Student: The target is the transposase for insertion sequence element IS21-like C-terminal domain-containing protein, from Corynebacterium, and the binder is a nanobody. Both are numbered sequentially along the chains shown.

Target sequence: MFGVRPAVRLPRNYYVTVDTNQYSVDPTFIDRLVTVRSTLDEIAVTGPHGEPAAVHPRHWGQHKVITDPAHTQTARAMRRDLATASERFQPDTAVDIADLSIYDHIA

Starting binder sequence: EVQLVESGGGLVQAGGSLRLSCAASGSITSIYTEGWYRQAPGKQRVVVASISDDGSTNYSNSVKGRFTISRDNAKNTVYLQMNSLKPEDTAVYYCWLFVWFSRLYWGQGTQVTVSS

Predicted starting complex, target first:
């Protein structure tokens, strides 16, 4: 494995940063320690007990935001569980994430 | 390409032991982690134990000290030795294999039932 970083607490926005690029992580890990593992081709994230938390193709550009739509859907479900009123705070459409490049890692 | 075959589940009395096996078929190049989840009826799937590519292990607090994960690299098999079993350990146990190139595999599950 090329790089294993020290564990970091996943922030509330549920992204980790590698080389100026941001990669989404399963939001059930918010406020828990995650470990970012990187190779030439991938960014992989594991939870505090080694469980899979995310995997993405590695992007070598700068300032990109790479989002797995499943993470967005999970975050929306978690917010619905915490709130009793019907409230929407962000676009919930799949079009803000290209589903061609991210979905293949969850099969 | 990779298939996981779980075995070793069954019915056991509290205080007893079981050993689960998860044999991987196919070519496995590089691993991030592998391990075991469990899911009790009506509950979410939770992690039990994992082992990393460097051999380091991790356990959930509920099983630490009672369960041991190990890997036989020659057989591509991961084991979960479960000792001092409690009724609360009753669940379907699934192994996972988290591999490079966005590959996450898991088995169909094996039932573990611990009676008092």
């Amino acid at each position: 494995m090329f790089g294993v970083r020290p564990a970091v607490r996943l922030p509330r926005n549920y992204y980790v940063t590698v080389d100026t690029n941001q990669y989404s992580v399963d939001p059930t890990f918010i406020d828990r320690l995650v470990t970012v593992r990187s190779t030439l081709d991938e960014i992989a994230v594991t939870g505090p007990h080694g469980e899979p938390a995310a995997v993405h193709p590695r992007h070598w550009g700068q300032h990109k935001v790479i989002t797995d739509p499943a993470h967005t859907q999970t975050a929306r479900a978690m917010r619905r569980d915490l709130a009793t009123a019907s409230e929407r705070f962000q676009p919930d459409t799949a079009v803000d994430i290209a589903d061609l490049s991210i979905y293949d890692h969850i099969a | 390409e990779v298939q996981l075959v779980e075995s070793g589940g069954g019915l056991v009395q509290a205080g007893g032991s079981l050993r689960l096996s998860c044999a991987a078929s196919g070519s496995i190049t590089s691993i991030y982690t592998e391990g075991w989840y469990r899911q009790a009826p009506g509950k979410q799937r939770v992690v039990v134990a994992s082992i990393s590519d460097d051999g380091s292990t991790n356990y959930s607090n509920s099983v630490k000290g009672r369960f041991t994960i190990s890997r036989d690299n020659a057989k591509n098999t991961v084991y979960l030795q479960m000792n001092s079993l409690k009724p609360e350990d009753t669940a379907v146990y699934y192994c996972w294999l988290f591999v490079w190139f966005s590959r996450l595999y898991w088995g169909q599950g094996t039932q573990v039932t611990v009676s008092s």

Structures and binding effects alike are computed, not measured: each call rests on how a structure prediction model scores the interface. The first trial makes three mutations in the binder: Asn58→Tyr in CDR2, and Phe101→Gly and Leu104→Val in CDR3. Compare this variant with the starting design: which is predicted to bind the target more tightly?

Tutor: The variant is, so it becomes the working design. Asn58 hydrogen-bonds to the target's His49 and to the backbone of Pro48; Tyr58 gives up both bonds but still packs against His49. Gly101 loses Phe101's packing on Asp41 yet keeps its own backbone hydrogen bond to Glu42, and Val104 still rests on Pro52. Elsewhere, the binder's Asp53 gains a salt bridge with Arg37. That added charge pairing may help, but the three mutations can't be separated.

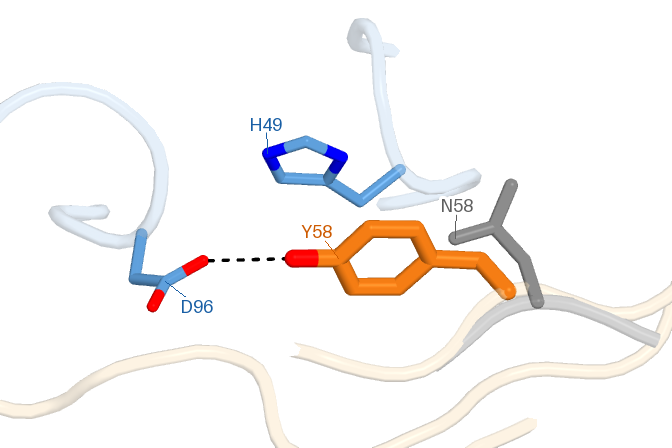
Asn58→Tyr near the target's His49 and Asp96, with the old side chain gray, the new one orange and the target's residues blue. Only one of the repeated predictions is pictured each time, with dashes for its possible hydrogen bonds; only those that persist from model to model count as bonds in the text.

Student: Next come Tyr32→Arg and Thr33→Ile in CDR1, with Tyr58→Phe in CDR2. Does this set do anything to predicted binding at all?

Tutor: Yes, it weakens it severely, and the working design stands. Before the change, Tyr32 packs on Met1, Arg37, Glu42 and Ala44 and hydrogen-bonds to Glu42, Thr33 bonds to the backbone of Gly50, and Tyr58 packs on His49. With the trio in place, the model no longer finds a dependable way to dock the binder. One likely contributor is Arg32, which brings positive charge towards the target's own Arg37, though no single mutation can be blamed.

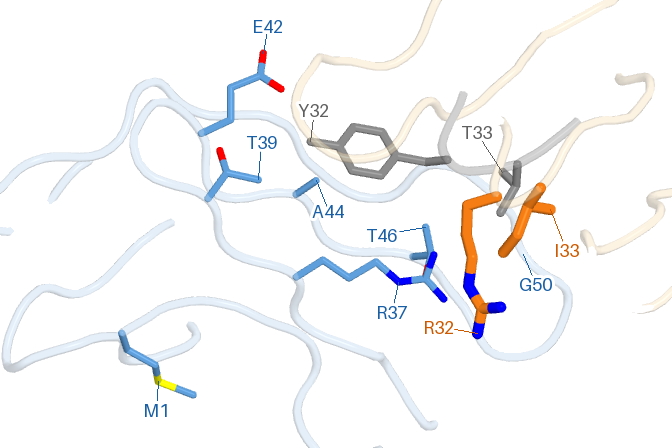
Tyr32→Arg and Thr33→Ile, with the target's Met1, Arg37, Thr39, Glu42, Ala44, Thr46 and Gly50.

Student: The third trial is a single mutation in CDR2, Ser50→Phe. What's the predicted verdict?

Tutor: Unfavourable, with far weaker binding, so it isn't kept. Ser50's side chain hydrogen-bonds to the backbone of His49, in a loop of the target. With Phe50 the predicted placement becomes unreliable. The mutation stands alone here, so the loss is its own; a plausible reason is that Phe is much bulkier than Ser.

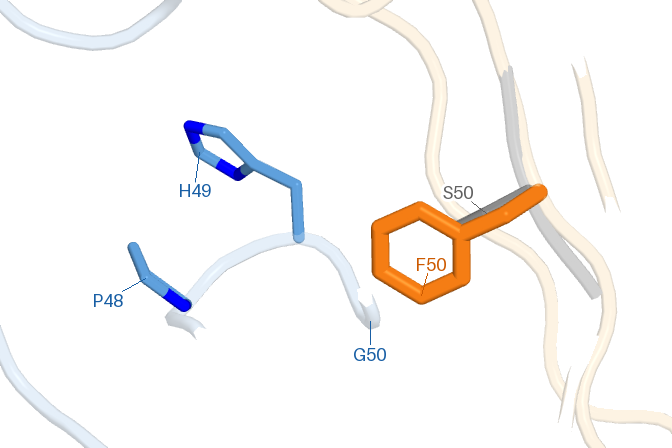
Ser50→Phe, laid onto the earlier pose, with the target's Pro48, His49 and Gly50.

Student: Trial four combines Tyr32→Leu in CDR1 with Phe98→Asn and Trp100→Leu in CDR3. Does it cost us anything in predicted binding?

Tutor: Yes, a great deal, and the working design is unchanged. Three aromatic side chains go at once. Phe98 packs on Ala44, Thr46, Pro52 and Val55, Trp100 on Met1, and Tyr32 on the Arg37 to Ala44 stretch. No trustworthy pose survives to show what replaces them. Polar Asn98 probably suits that largely nonpolar patch poorly, but the trial doesn't isolate it.

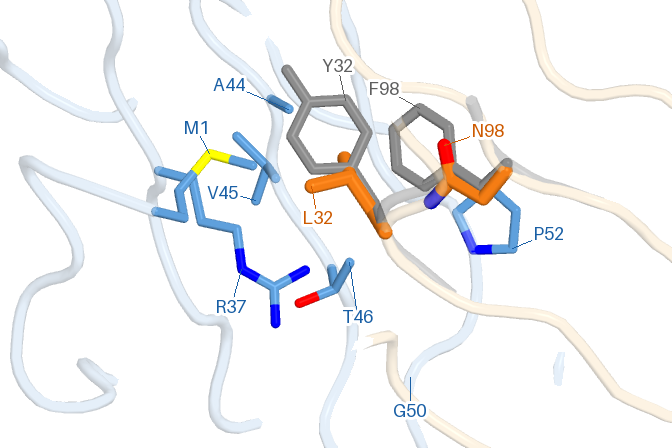
Phe98→Asn and Tyr32→Leu, laid onto the earlier pose, with the target's Met1, Arg37, Ala44, Val45, Thr46, Gly50 and Pro52.

Student: Now Thr33→Ser in CDR1, Ser52→Glu in CDR2 and Val99→Met in CDR3. Tell me whether this variant is predicted to gain or lose affinity.

Tutor: It gains affinity, and all three mutations are carried forward. Ser33 keeps the hydrogen bond to the backbone of Gly50. Ser52 has only marginal contact with Arg37, whereas Glu52 forms a salt bridge with it and also packs on Gly50. Met99, like Val99, lies at the edge of Glu42. The new opposite-charge pair is the likeliest help, but the whole pose shifts too, so the credit stays shared.

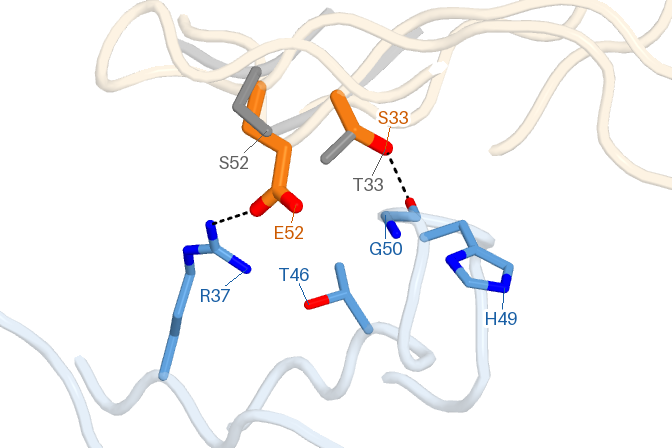
Thr33→Ser and Ser52→Glu, with the target's Arg37, Thr46, His49 and Gly50.

Student: Trial six puts Tyr32→Gly and Ser33→Arg in CDR1 and Gly101→Leu in CDR3. Compare it with the working design: which is predicted to bind more tightly?

Tutor: The working design, by a wide margin, so it stays. Gly32 has no side chain to replace Tyr32's packing on Arg37, Glu42 and Ala44 or its bond to Glu42. Arg33 is far larger than the Ser that sits against Gly50, and Leu101 replaces the Gly whose backbone bonds to Glu42. The model can't place this variant with any certainty. Lost packing at 32 is a reasonable suspect, no more.

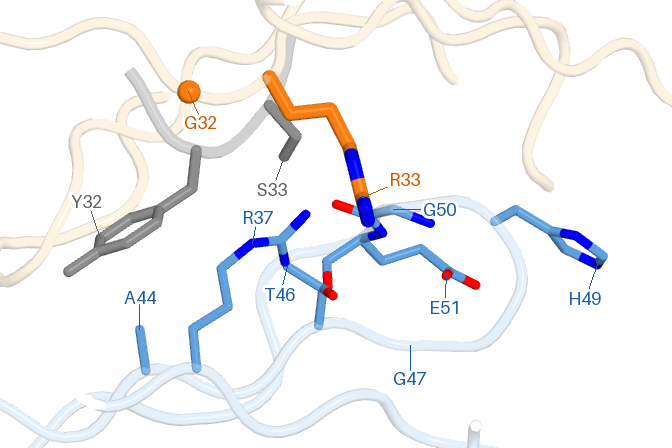
Ser33→Arg and Tyr32→Gly, laid onto the earlier pose, with the target's Arg37, Ala44, Thr46, Gly47, His49, Gly50 and Glu51.

Student: What about Tyr32→Asn and Ser33→Asn in CDR1, together with Phe98→Lys in CDR3? Does that do anything to predicted binding?

Tutor: Yes, it weakens it drastically, and none of it is kept. Phe98 is now packing on Thr46, Pro52 and Val55, while Tyr32 and Ser33 hold their contacts with Glu42 and Gly50. The changed binder has no well-defined position on the target. A charged Lys98 is probably a poor match for Pro52 and Val55, though the two Asn mutations may share the blame.

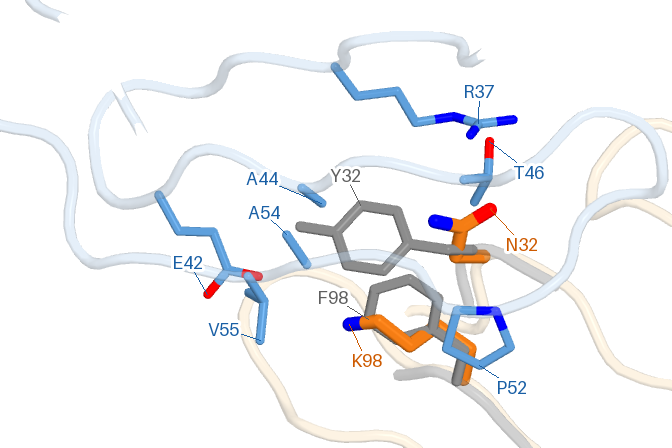
Phe98→Lys and Tyr32→Asn, laid onto the earlier pose, with the target's Arg37, Glu42, Ala44, Thr46, Pro52, Ala54 and Val55.

Student: Back to CDR2 for one mutation, Ser50→Tyr. Unlike Phe, Tyr carries a hydroxyl. What's the predicted verdict?

Tutor: Unfavourable again, with much weaker binding; Ser50 stays. Its bond to the backbone of His49 is what's at stake, and the model loses confidence in the docking once Tyr is there. Since a hydroxyl doesn't rescue the position, size looks like the more probable problem.

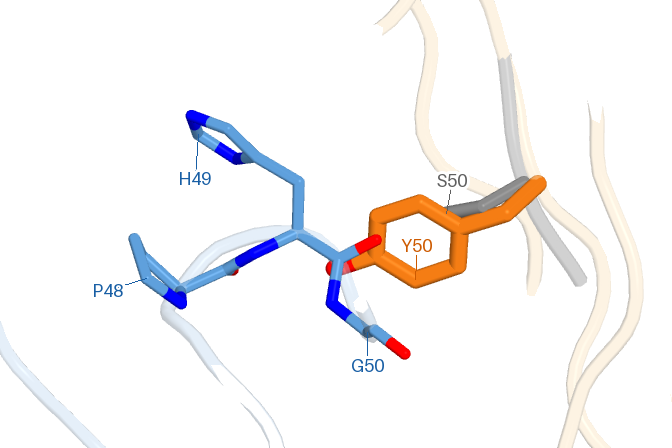
Ser50→Tyr, laid onto the earlier pose, with the target's Pro48, His49 and Gly50.

Student: Trial nine has Ser33→Arg in CDR1, Ser50→Arg in CDR2 and Ser102→Asp in CDR3. Does it cost us predicted binding?

Tutor: Yes, heavily, and the working design holds its place. Ser33 and Ser50 bond to the backbones of Gly50 and His49. Ser102 packs on Val55, and its backbone bonds to Glu42. No firm pose remains after the swap. Asp102 would put a negative charge near negative Glu42, which may hurt, but two large Arg residues arrive at the same time.

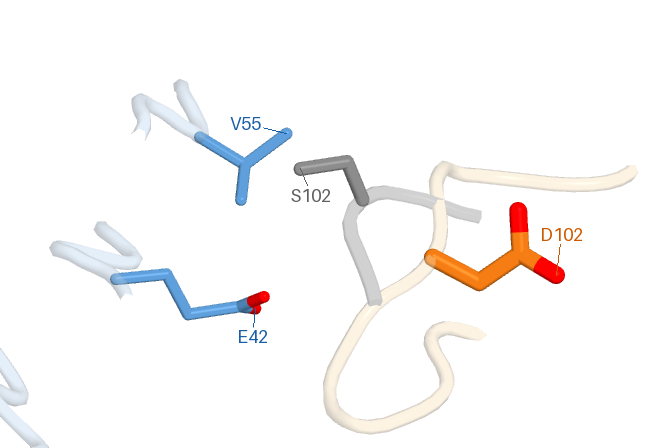
Ser102→Asp, laid onto the earlier pose, with the target's Glu42 and Val55.

Student: Then Ser50→Tyr returns, joined by Phe98→Gly and Ser102→Asp in CDR3. Is this variant predicted to gain or lose affinity?

Tutor: It loses affinity, and by a lot, so nothing carries over. Ser50→Tyr is already predicted to be very damaging alone, so this trial says little about its partners. Gly98 does remove the side chain that packs on Thr46, Pro52 and Val55, a likely further loss. Again the interface can't be modelled reliably.

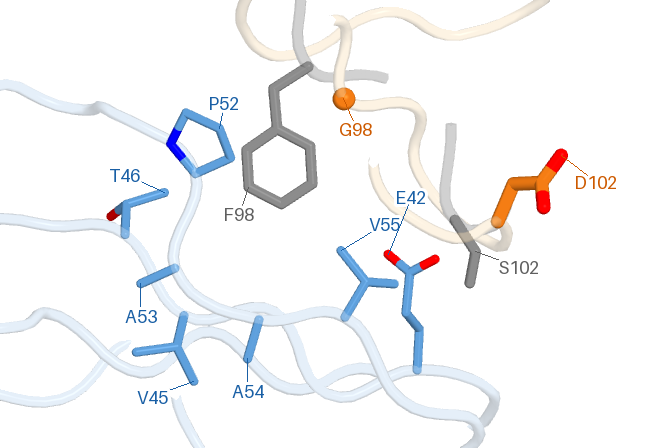
Ser102→Asp and Phe98→Gly, with the target's Glu42, Val45, Thr46, Pro52, Ala53, Ala54 and Val55.

Student: Next, two CDR3 mutations: Phe98→Ile and Gly101→Gln. Which is predicted to bind more tightly, this variant or the working design?

Tutor: The working design; the variant is plainly worse and is dropped. Ile98 keeps Pro52 but loses Thr46 and Val55. Gln101 packs on Phe2 and no longer makes the backbone bond to Glu42. The pose shifts, and Tyr32 loses its own bond to Glu42. Trp100 and Trp106 pick up contacts with Val4 and Pro52, evidently without making up the difference. Ile's smaller, non-aromatic side chain may be part of it.

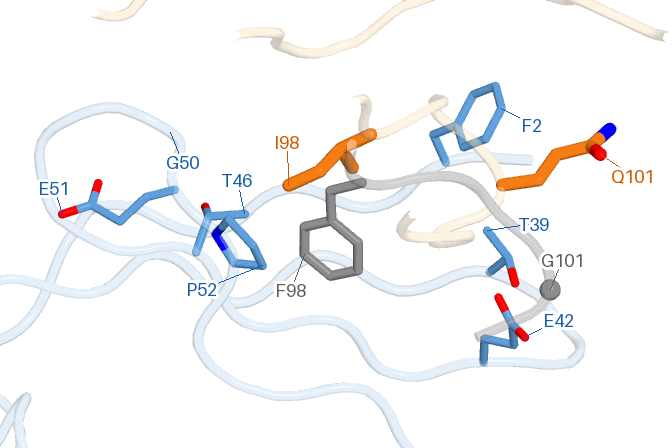
Phe98→Ile and Gly101→Gln, with the target's Phe2, Thr39, Glu42, Thr46, Gly50, Glu51 and Pro52.

Student: Arg103→Gly, also in CDR3, is tried alone. Arg103 has no lasting contact with the target, so does changing it do anything to predicted binding?

Tutor: Yes, it strengthens it, and Gly103 joins the working design. Gly103 makes no steady contact either. Around it, Trp100 gains packing on Met1 and Glu42, while Ser102 loses its backbone bond to Glu42 and its packing on Val55. With gains and losses both present, the contacts don't really explain the improvement.

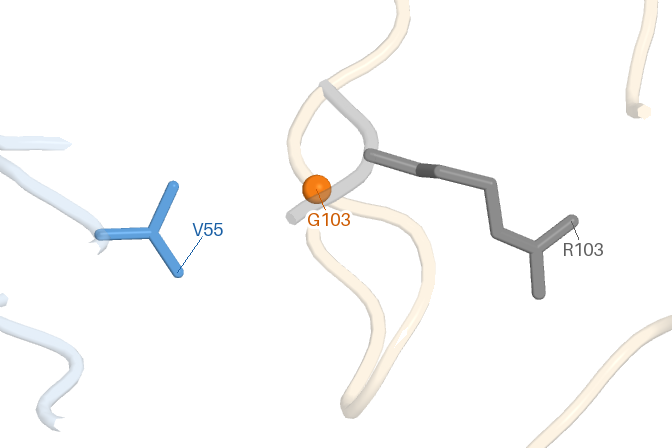
Arg103→Gly, with the target's Val55.

Student: Now Tyr32→Ile in CDR1 with Ser56→Thr in CDR2. What's the predicted verdict?

Tutor: Favourable: binding improves, and both mutations are kept. Tyr32 packs on Phe2, Arg37, Glu42 and Ala44; Ile32 keeps only Arg37. Trp100 leaves Met1 but now packs on Arg37, Ser38 and Ala44, which may compensate for the smaller side chain. Residue 56 has no steady contact before or after, and its share is unknown.

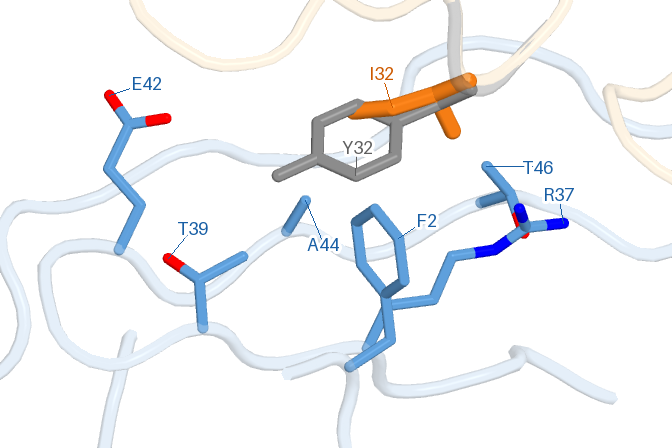
Tyr32→Ile, with the target's Phe2, Arg37, Thr39, Glu42, Ala44 and Thr46.

Student: Glu34→Thr, in CDR1, removes a charge. Does it cost us predicted binding?

Tutor: No cost; binding holds about level. Neither side chain has a steady contact with the target, which fits the flat result. With no gain to show, the working design keeps Glu34.

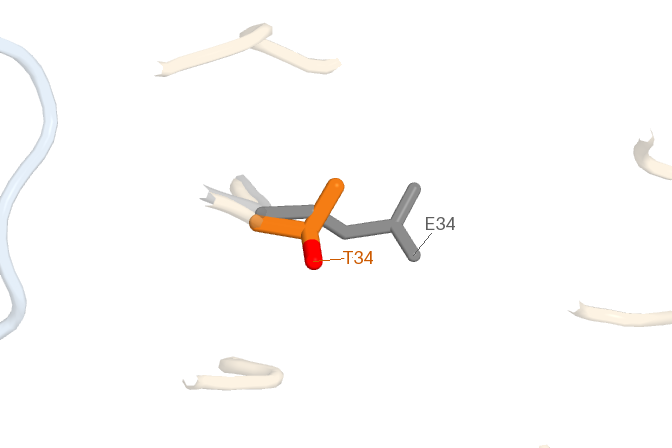
Glu34→Thr, with no target residue close enough to be drawn.

Student: Trial fifteen pairs Asp54→Leu in CDR2 with Phe98→Tyr in CDR3. Is it predicted to gain or lose affinity?

Tutor: It loses affinity, by a large amount, and is set aside. Asp54 has a salt bridge with Arg5, and Leu54 has no steady contact at all. Tyr98 gains hydrogen bonds to the backbones of Val45 and Ala54 and packs on Val45, Thr46 and Pro52, but gives up Ala44 and Val55. The lost charge pairing is a likely factor, though Tyr98 could matter as well.

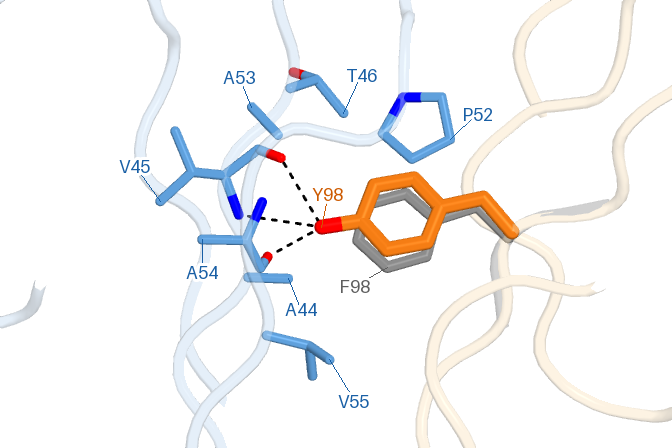
Phe98→Tyr, with the target's Ala44, Val45, Thr46, Pro52, Ala53, Ala54 and Val55.

Student: And Phe98→Ile by itself, without the Gln101 it came with earlier? Which is predicted to bind more tightly?

Tutor: The working design, clearly; Phe98 stays. Ile98 still packs on Pro52 and Val55 but loses Ala44 and Thr46, and Trp106's new packing on Pro52 doesn't make up for it. This time the loss belongs to Ile98 alone, probably because it is smaller and covers less of the patch.

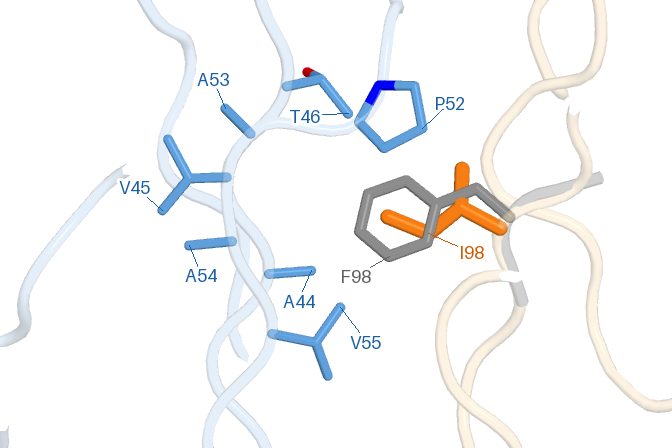
Phe98→Ile, with the target's Ala44, Val45, Thr46, Pro52, Ala53, Ala54 and Val55.

Student: So which design is best overall?

Tutor: The one carrying Tyr32→Ile and Ser56→Thr on top of the earlier gains. It is predicted to bind far better than the start, with a confidently modelled interface.

Best binder sequence: EVQLVESGGGLVQAGGSLRLSCAASGSITSIISEGWYRQAPGKQRVVVASIEDDGTTYYSNSVKGRFTISRDNAKNTVYLQMNSLKPEDTAVYYCWLFMWGSGVYWGQGTQVTVSS

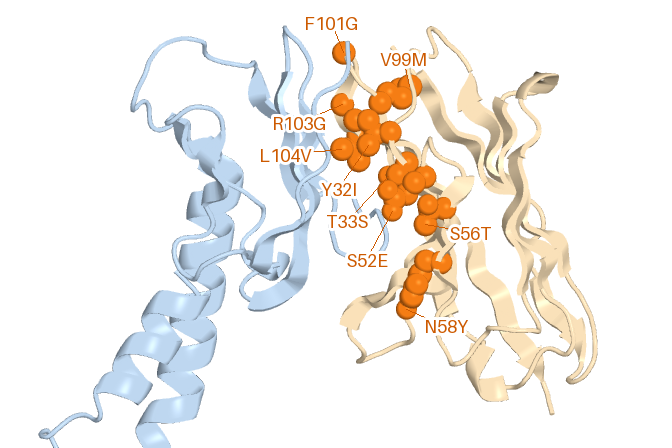
The whole final complex, target pale blue and binder pale orange, with the side chains that differ from the start as orange spheres.

Student: What does this target want from a binder, then?

Tutor: The predictions favor a large aromatic at 98, where Phe covers Ala44, Thr46, Pro52 and Val55. Ile is worse there even alone, while Asn, Lys, Gly and Tyr fail only in company. They favor a small Ser at 50, beside His49: Phe and Tyr each fail alone. At 33, Thr and Ser both bond to Gly50's backbone; Ile, Arg and Asn appear only in failing sets.

Acids suit the target's arginines: Glu52 and Asp53 pair with Arg37, and Asp53 and Asp54 with Arg5. Trp100 packs across Arg37 to Ala44, Tyr58 covers His49, and Trp96 and Val104 rest on Pro52. Gly101 bonds to Glu42 through its backbone, and both replacements tried there come in losing sets.

Position 32 is less clear. Tyr and Ile both work, while Arg, Gly, Asn and Leu sit in failing combinations whose partners may be to blame. The safest course is to avoid bulk at 50, keep Phe at 98, and be wary of adding positive charge near Arg37 or negative charge near Glu42; those last two cautions are inferences from combined mutations.